The target is a tRNA pseudouridine synthase from Chloroflexota.

Target sequence: MTGQDRYRATIEYDGTDFLGFQIQARGRTVQGEIEKTLQQVTQSSVRLDGAGRTDTGVHATGQVIAFNVKWKHSLTDLQRALNANLPDDIVISDLKL

Starting nanobody, numbered sequentially along its chain: QVQLVESGGGLVQPGGSLRLSCAASRSGRIVKDMGWYRQAPGKERESVASHSRVGHTEYADSVKGRFTISRDNAKNTVYLQMNSLKPEDTAVYYCTTFLLGDSLPSWGQGTQVTVSS

A model of the two together, with the target as the first chain:
């Protein structure tokens, strides 16, 4: 993808209403919500890299994610925009290039 | 359209304190993230502090330990307590908010903070 940069962030989530982290054939997952939000905020399709699976209902703090996207504003603007558009049970922190 | 009403700026001596406040009103949309940016003359704007609706806070390294952001969700109001102020904190401070669905913040008109002896 021309013009994209690679970002890394930490996430925390309350797993109560998720089928786990990793996208499955159906159901609400943490990866799915983050990828949907990235598409909404950045206007491009984004796939998260890495991070292990978690089971249904598992909570996490400090899990690391990575993704590639074109973003022309500040890191702070991206992180704030993502957190503003994510459901309340997911928080992104420590967004870095 | 959201309206951001800022107050609390002014002139203060080095080492002094100020408390800024900002209320979000007239939004037909959910106010999610609130915070503060600042811009000094001749410099790019920079993020100072932010507070999510669920309690997550971030601070610029230059203000950590001196500034505290807090929020009253019922009033859609954010506060910035600024202690141990330094001349380099002199800037126009802008209240900012991210509404649900926005990729970019909405901005207040700004309030001047001047730290000088």
């Amino acid at each position: 993808m021309t013009g994209q940069d690679r970002y890394r962030a930490t996430i925390e989530y309350d797993g109560t209403d998720f089928l786990g982290f990793q996208i499955q054939a159906r159901g609400r997952t943490v990866q799915g919500e983050i990828e949907k939000t990235l598409q909404q905020v950045t206007q491009s399709s984004v796939r998260l890299d890495g991070a292990g699976r978690t089971d249904t209902g598992v909570h996490a703090t400090g899990q690391v994610i990575a993704f590639n996207v074109k973003w022309k504003h500040s890191l702070t603007d991206l992180q704030r925009a993502l957190n503003a558009n994510l459901p309340d049970d997911i928080v992104i922190s420590d967004l870095k290039l | 359209q959201v309206q951001l009403v800022e107050s609390g700026g002014g002139l203060v001596q080095p080492g002094g304190s100020l408390r800024l406040s900002c209320a979000a009103s007239r939004s037909g949309r959910i106010v999610k993230d609130m915070g503060w940016y600042r811009q000094a003359p001749g410099k790019e704007r920079e993020s100072v502090a932010s507070h999510s609706r669920v309690g997550h806070t971030e601070y610029a390294d230059s203000v950590k330990g001196r500034f505290t952001i807090s929020r009253d969700n019922a009033k859609n109001t954010v506060y910035l307590q600024m202690n141990s102020l330094k001349p380099e904190d002199t800037a126009v401070y802008y209240c900012t908010t991210f509404l649900l669905g926005d990729s970019l913040p909405s901005w207040g008109q700004g309030t001047q903070v001047t730290v000088s002896s």

All structures and binding effects here are computed predictions rather than measurements.

## Step 1: Leu104Asn

Leu104, in the binder's CDR3 loop, rests against the target's His73. If we introduce Leu104Asn, should we expect the binder to improve?

Prediction: No, expect a large decline, so we stay with the starting design. The variant cannot be placed reliably on the target. A polar amide is probably a poor substitute for leucine's nonpolar surface against the histidine ring.

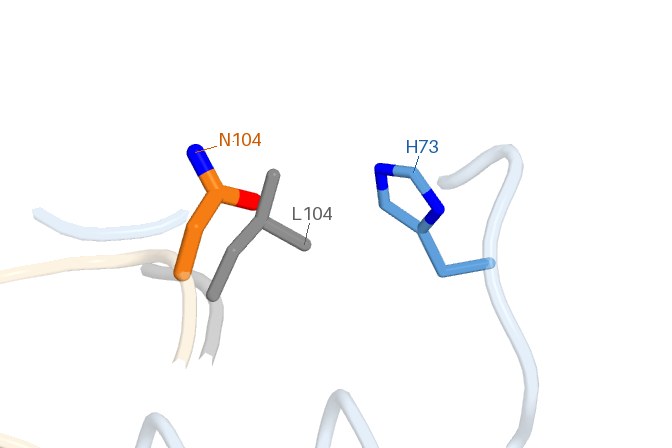
Leu104Asn beside target His73, with the old side chain gray, the new one orange and the target in blue. The close-ups each come from a single predicted structure, whose polar contacts are dashed; the text goes by what most predictions agree on, which may be fewer bonds.

## Step 2: Gly35Ile

Gly35, in the binder's CDR1, only grazes Arg80 on a target helix. What verdict describes the expected binding consequence of Gly35Ile?

Prediction: Decline. It is a steep one, and the glycine stays. No dependable complex emerges, but a bulky, branched side chain may take up room that the target's arginine needs.

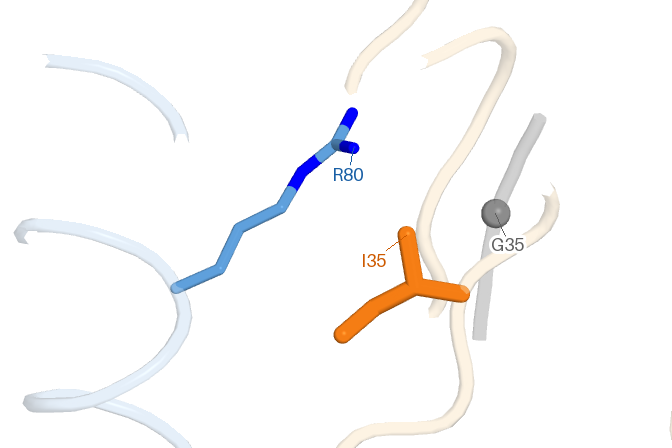
Gly35Ile next to target Arg80.

## Step 3: Asp33Ser

The binder's Asp33, in CDR1, lies against target Arg80 and forms a salt bridge with it. True or false: Asp33Ser weakens predicted binding?

Prediction: True, it becomes much weaker, and the edit is dropped. The bound arrangement is now uncertain. Serine can form hydrogen bonds but carries no charge, so losing the salt bridge is the likely cost.

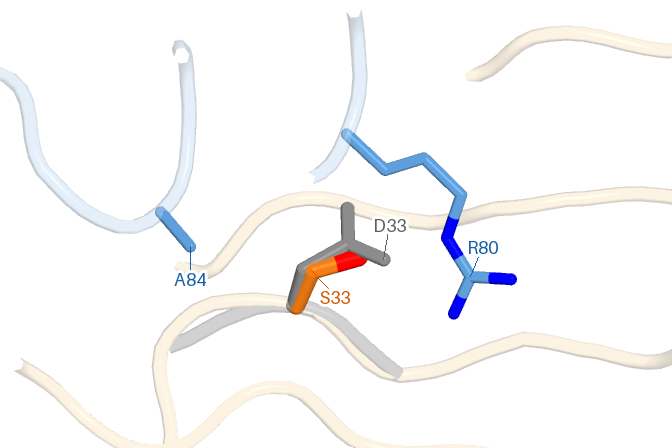
Asp33Ser laid onto the earlier design's pose, with target Arg80 and Ala84.

## Step 4: Phe98Glu

In CDR3, the binder's Phe98 lies across Asp77, Arg80, Ala81 and Ala84 of the target helix. Phe98Glu: keep or toss?

Prediction: Toss; modelled binding worsens greatly, with no convincing fit. Glutamate might seem a partner for Arg80, but it probably covers the alanines poorly and brings a negative charge close to Asp77.

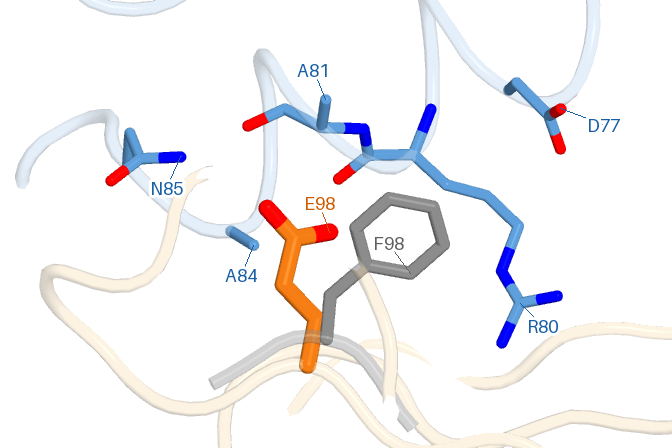
Phe98Glu laid onto the earlier pose, with target Asp77, Arg80, Ala81 and Ala84.

## Step 5: Lys32Arg, Asp33Thr and Phe98Tyr

The binder's Lys32, in CDR1, touches target Ala84 and forms a salt bridge with Asp88. Its Asp33 pairs with target Arg80, and its Phe98 covers the helix. Is the joint effect of Lys32Arg, Asp33Thr and Phe98Tyr on predicted affinity positive, negative or null?

Prediction: Strongly negative, and the combination is discarded. There is no trustworthy complex to inspect. The missing charge at position 33 is a plausible cause, but this step cannot separate the edits.

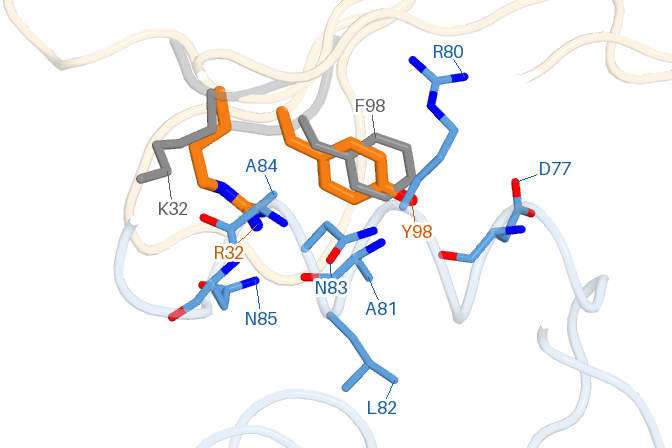
Lys32Arg and Phe98Tyr overlaid on the earlier pose, near target residues including Asp77, Arg80 and Ala84.

## Step 6: Gly101Leu

Gly101, in the binder's CDR3, hydrogen-bonds through its backbone to target Asn85. Is the Gly101Leu variant worth pursuing?

Prediction: No, it is expected to bind far worse, and we leave it behind. Its placement is unresolved. Glycine allows backbone shapes that other residues resist, so leucine may distort the loop or crowd the target.

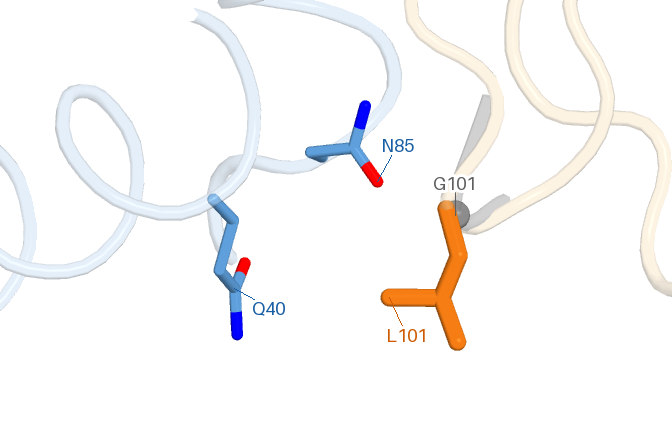
Gly101Leu with target Gln40 and Asn85.

## Step 7: Gly35Asp

The binder's Gly35 sits just within reach of target Arg80. If we introduce Gly35Asp, should we expect an improvement?

Prediction: No, expect a large decline, so Gly35 remains. No reliable fit appears, although the new charge complements arginine. With isoleucine also faring badly, lack of space seems the likeliest explanation.

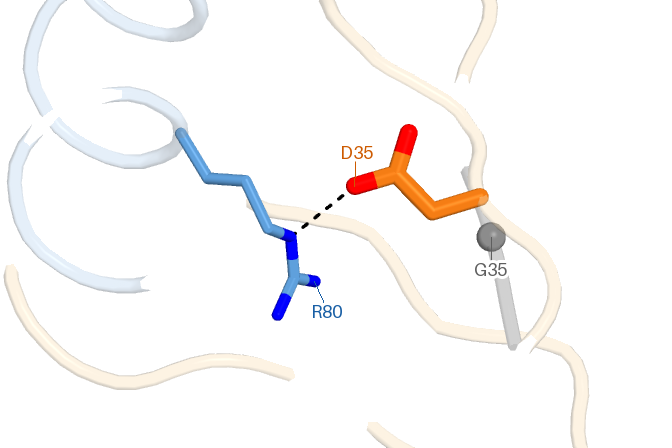
Gly35Asp next to target Arg80.

## Step 8: Asp33Asn, Thr96Val and Leu104Thr

Target Arg80 has a salt bridge with the binder's Asp33 and a hydrogen bond with Thr96 in CDR3, while binder Leu104 meets target His73. What should Asp33Asn, Thr96Val and Leu104Thr together do to binding?

Prediction: Decline. The loss is large, the complex is uncertain, and none of the edits is kept. Asparagine and valine roughly preserve shape while removing a charge and a hydroxyl, and threonine offers less nonpolar surface than leucine. Any of these could contribute.

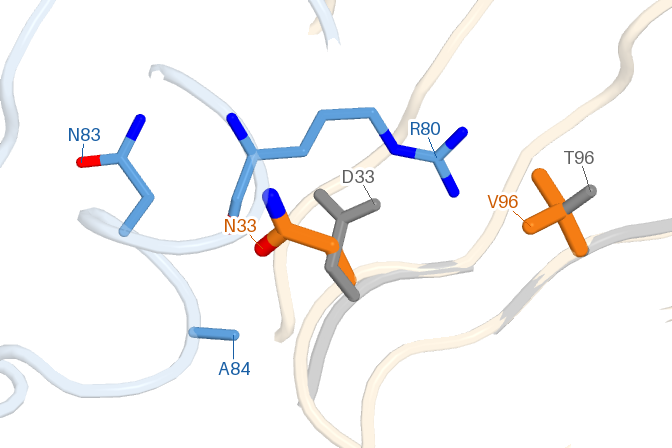
Asp33Asn and Thr96Val overlaid on the earlier pose, with target Arg80, Asn83 and Ala84.

## Step 9: Asp33Thr

Now the binder's Asp33, the charged partner of target Arg80, changes alone. True or false: Asp33Thr makes a weaker predicted binder?

Prediction: True, far weaker, so aspartate stays. As with serine, no credible binding arrangement is found, suggesting that a hydroxyl cannot replace the charge. This edit alone could account for the loss in step 5.

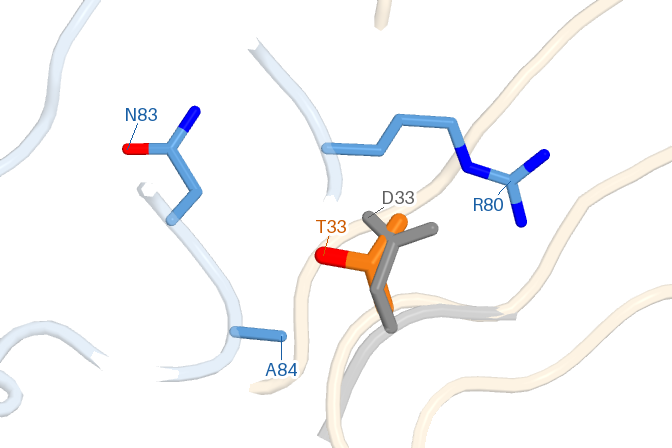
Asp33Thr laid onto the earlier pose, with target Arg80, Asn83 and Ala84.

## Step 10: Gly101Ala

Gly101Ala adds just a methyl group where the binder's backbone bonds to target Asn85. Keep or toss?

Prediction: Toss; computed binding worsens, though less than with leucine. Even this variant cannot be positioned with confidence. The loop probably needs glycine's small size or backbone freedom.

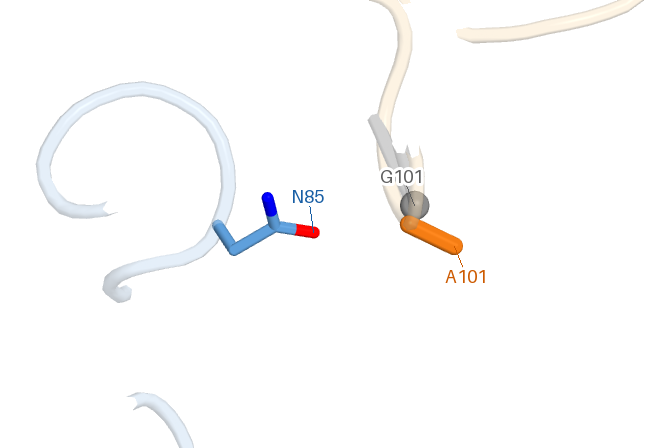
Gly101Ala beside target Asn85.

## Step 11: Phe98Trp

The ring of binder Phe98 contacts target Asp77, Arg80, Ala81 and Ala84. Is the effect of Phe98Trp on predicted affinity positive, negative or null?

Prediction: Negative, and we retain phenylalanine. The new contacts are uncertain, but the loss is milder than with glutamate. An aromatic ring seems to suit this patch, while tryptophan may be too large.

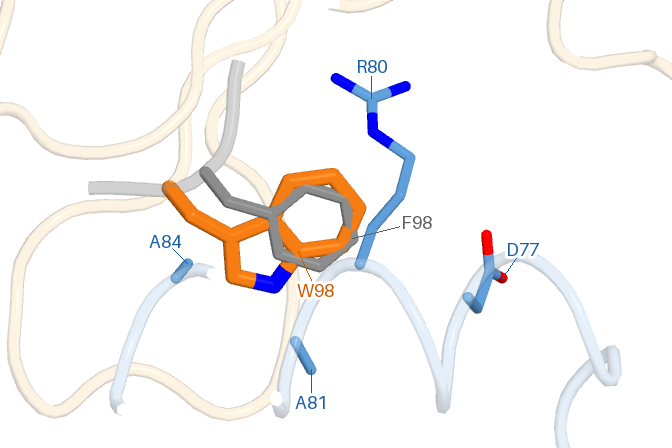
Phe98Trp with target Asp77, Arg80, Ala81 and Ala84.

## Step 12: Lys32Arg

The binder's Lys32 leans on target Ala84 and pairs with Asp88. Is Lys32Arg worth pursuing by itself?

Prediction: Yes, it is expected to bind better and becomes the best design so far. Arg32 keeps both interactions and adds hydrogen bonds to the backbone of target Ala84 and Leu86. Its broad guanidinium group can reach several acceptors at once, which likely explains the gain. In step 5, the accompanying edits apparently masked this benefit.

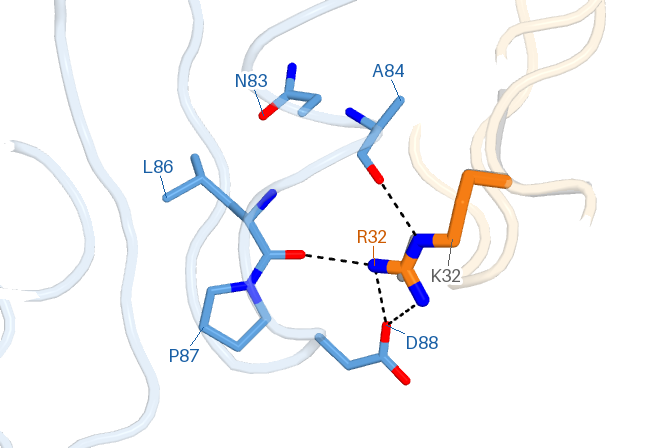
Lys32Arg among target residues including Ala84, Leu86 and Asp88.

## Step 13: Asp102Glu

Asp102, in the binder's CDR3, uses its backbone to hydrogen-bond with target Asn85. If we add Asp102Glu to the best design so far, should we expect an improvement?

Prediction: No, expect a decline, so Asp102 stays. Glutamate keeps the same backbone bond, and the contacts do not explain the loss.

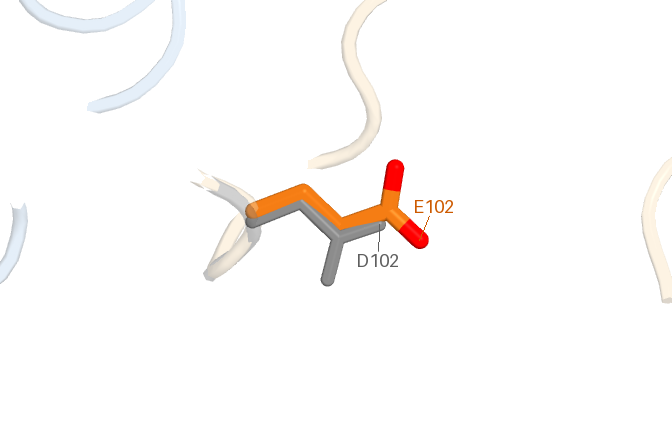
Asp102Glu, with no target residue close enough to be drawn.

## Step 14: Ser52Thr, Glu58Asn and Ser103Arg

In the binder's CDR2, Ser52 has no lasting target contact and Glu58 hydrogen-bonds to target Gln79. In CDR3, Ser103 rests against target Val41. What verdict describes the expected effect of Ser52Thr, Glu58Asn and Ser103Arg on binding?

Prediction: Improvement. All three join Arg32 in the best design so far. Thr52 brushes target Asn83, while Asn58 loses the hydrogen bond and only skims Gln79. Arg103 bonds to the backbone of target Val41 and lies against Val41 and Gln43, and binder Leu104 gains contact with target Trp71. The broader CDR3 contact may be responsible, but no edit is tested alone.

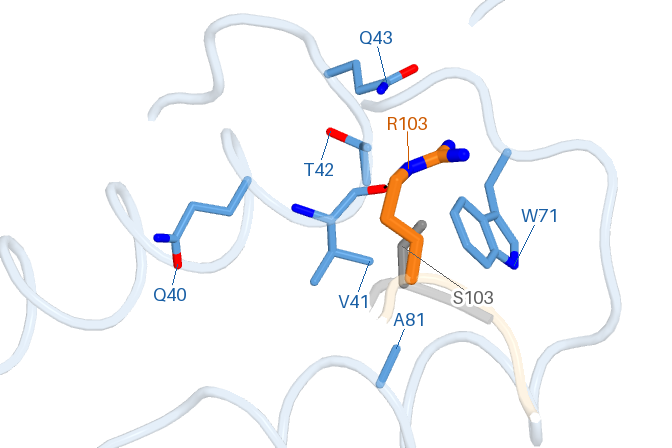
Ser103Arg among target residues including Val41, Gln43 and Trp71.

## Step 15: Asp33Gly, Phe98Asn and Leu104Phe

The binder's Asp33 pairs with target Arg80, its Phe98 covers the helix, and its Leu104 now touches target Trp71 and His73. True or false: Asp33Gly, Phe98Asn and Leu104Phe together weaken predicted binding?

Prediction: True, by a wide margin, and we keep none of them. No clear binding arrangement remains. Removing both the salt bridge and the ring at position 98 is probably costly, and the effect of Leu104Phe itself is unknown.

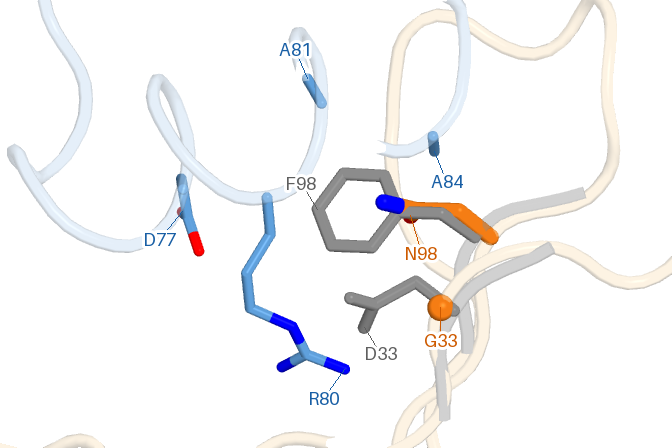
Phe98Asn and Asp33Gly overlaid on the earlier pose, with target Asp77, Arg80, Ala81 and Ala84.

## Step 16: Leu99Gln

Leu99, in the binder's CDR3, makes no consistent contact with the target. Leu99Gln: keep or toss?

Prediction: Keep; modelled binding improves. Glutamine has no regular partner on the target either, so the contacts leave this gain unexplained.

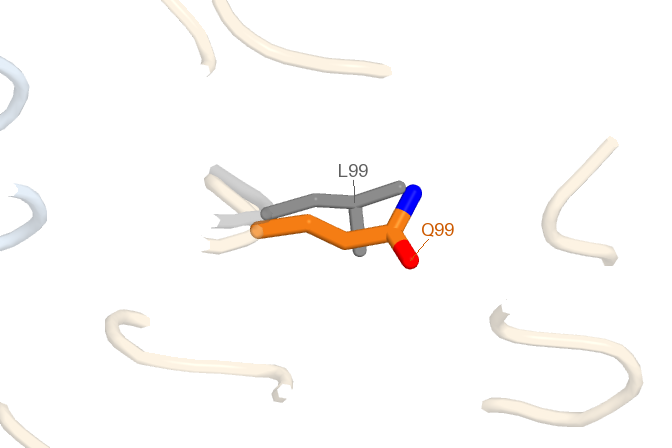
Leu99Gln, with no target residue near enough to be drawn.

## What does this target want?

The best design overall carries Lys32Arg, Ser52Thr, Glu58Asn, Leu99Gln and Ser103Arg. It is predicted to bind far better than the starting nanobody, with moderate confidence in the modelled interface.

Final sequence: QVQLVESGGGLVQPGGSLRLSCAASRSGRIVRDMGWYRQAPGKERESVASHTRVGHTNYADSVKGRFTISRDNAKNTVYLQMNSLKPEDTAVYYCTTFQLGDRLPSWGQGTQVTVSS

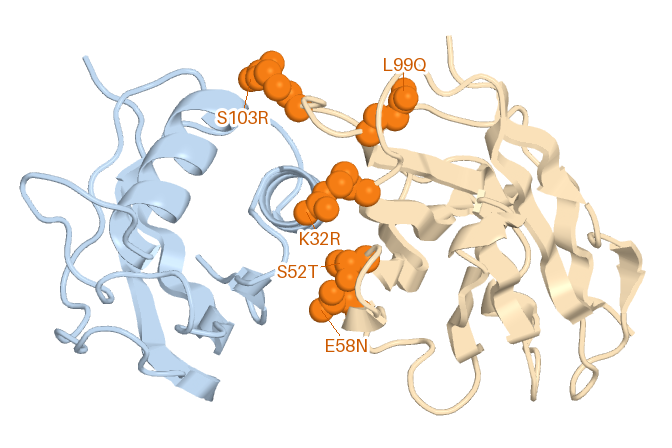
The final complex, with the target pale blue, the binder pale orange and the changed side chains as orange spheres.

The predictions favor a binder built around the target helix bearing Arg80. That arginine is met by a negative charge at binder position 33 and hydrogen bonds from Thr96, with glycine at 35 apparently leaving it room. Phenylalanine at 98 covers the helix face, and the backbone of Gly101 and Asp102 engages target Asn85.

Around this core, they favor arginine at binder position 32, reaching target Asp88 and the nearby backbone, and leucine at 104 against target Trp71 and His73. Arginine at 103 extends the interface, though it is supported only alongside Thr52 and Asn58. Glutamine is preferred to leucine at 99 for reasons that remain unclear.

The predictions argue against neutralizing Asp33, adding side chains at 35 or 101, putting a charge or a larger ring at 98, lengthening Asp102, or placing a small polar residue at 104.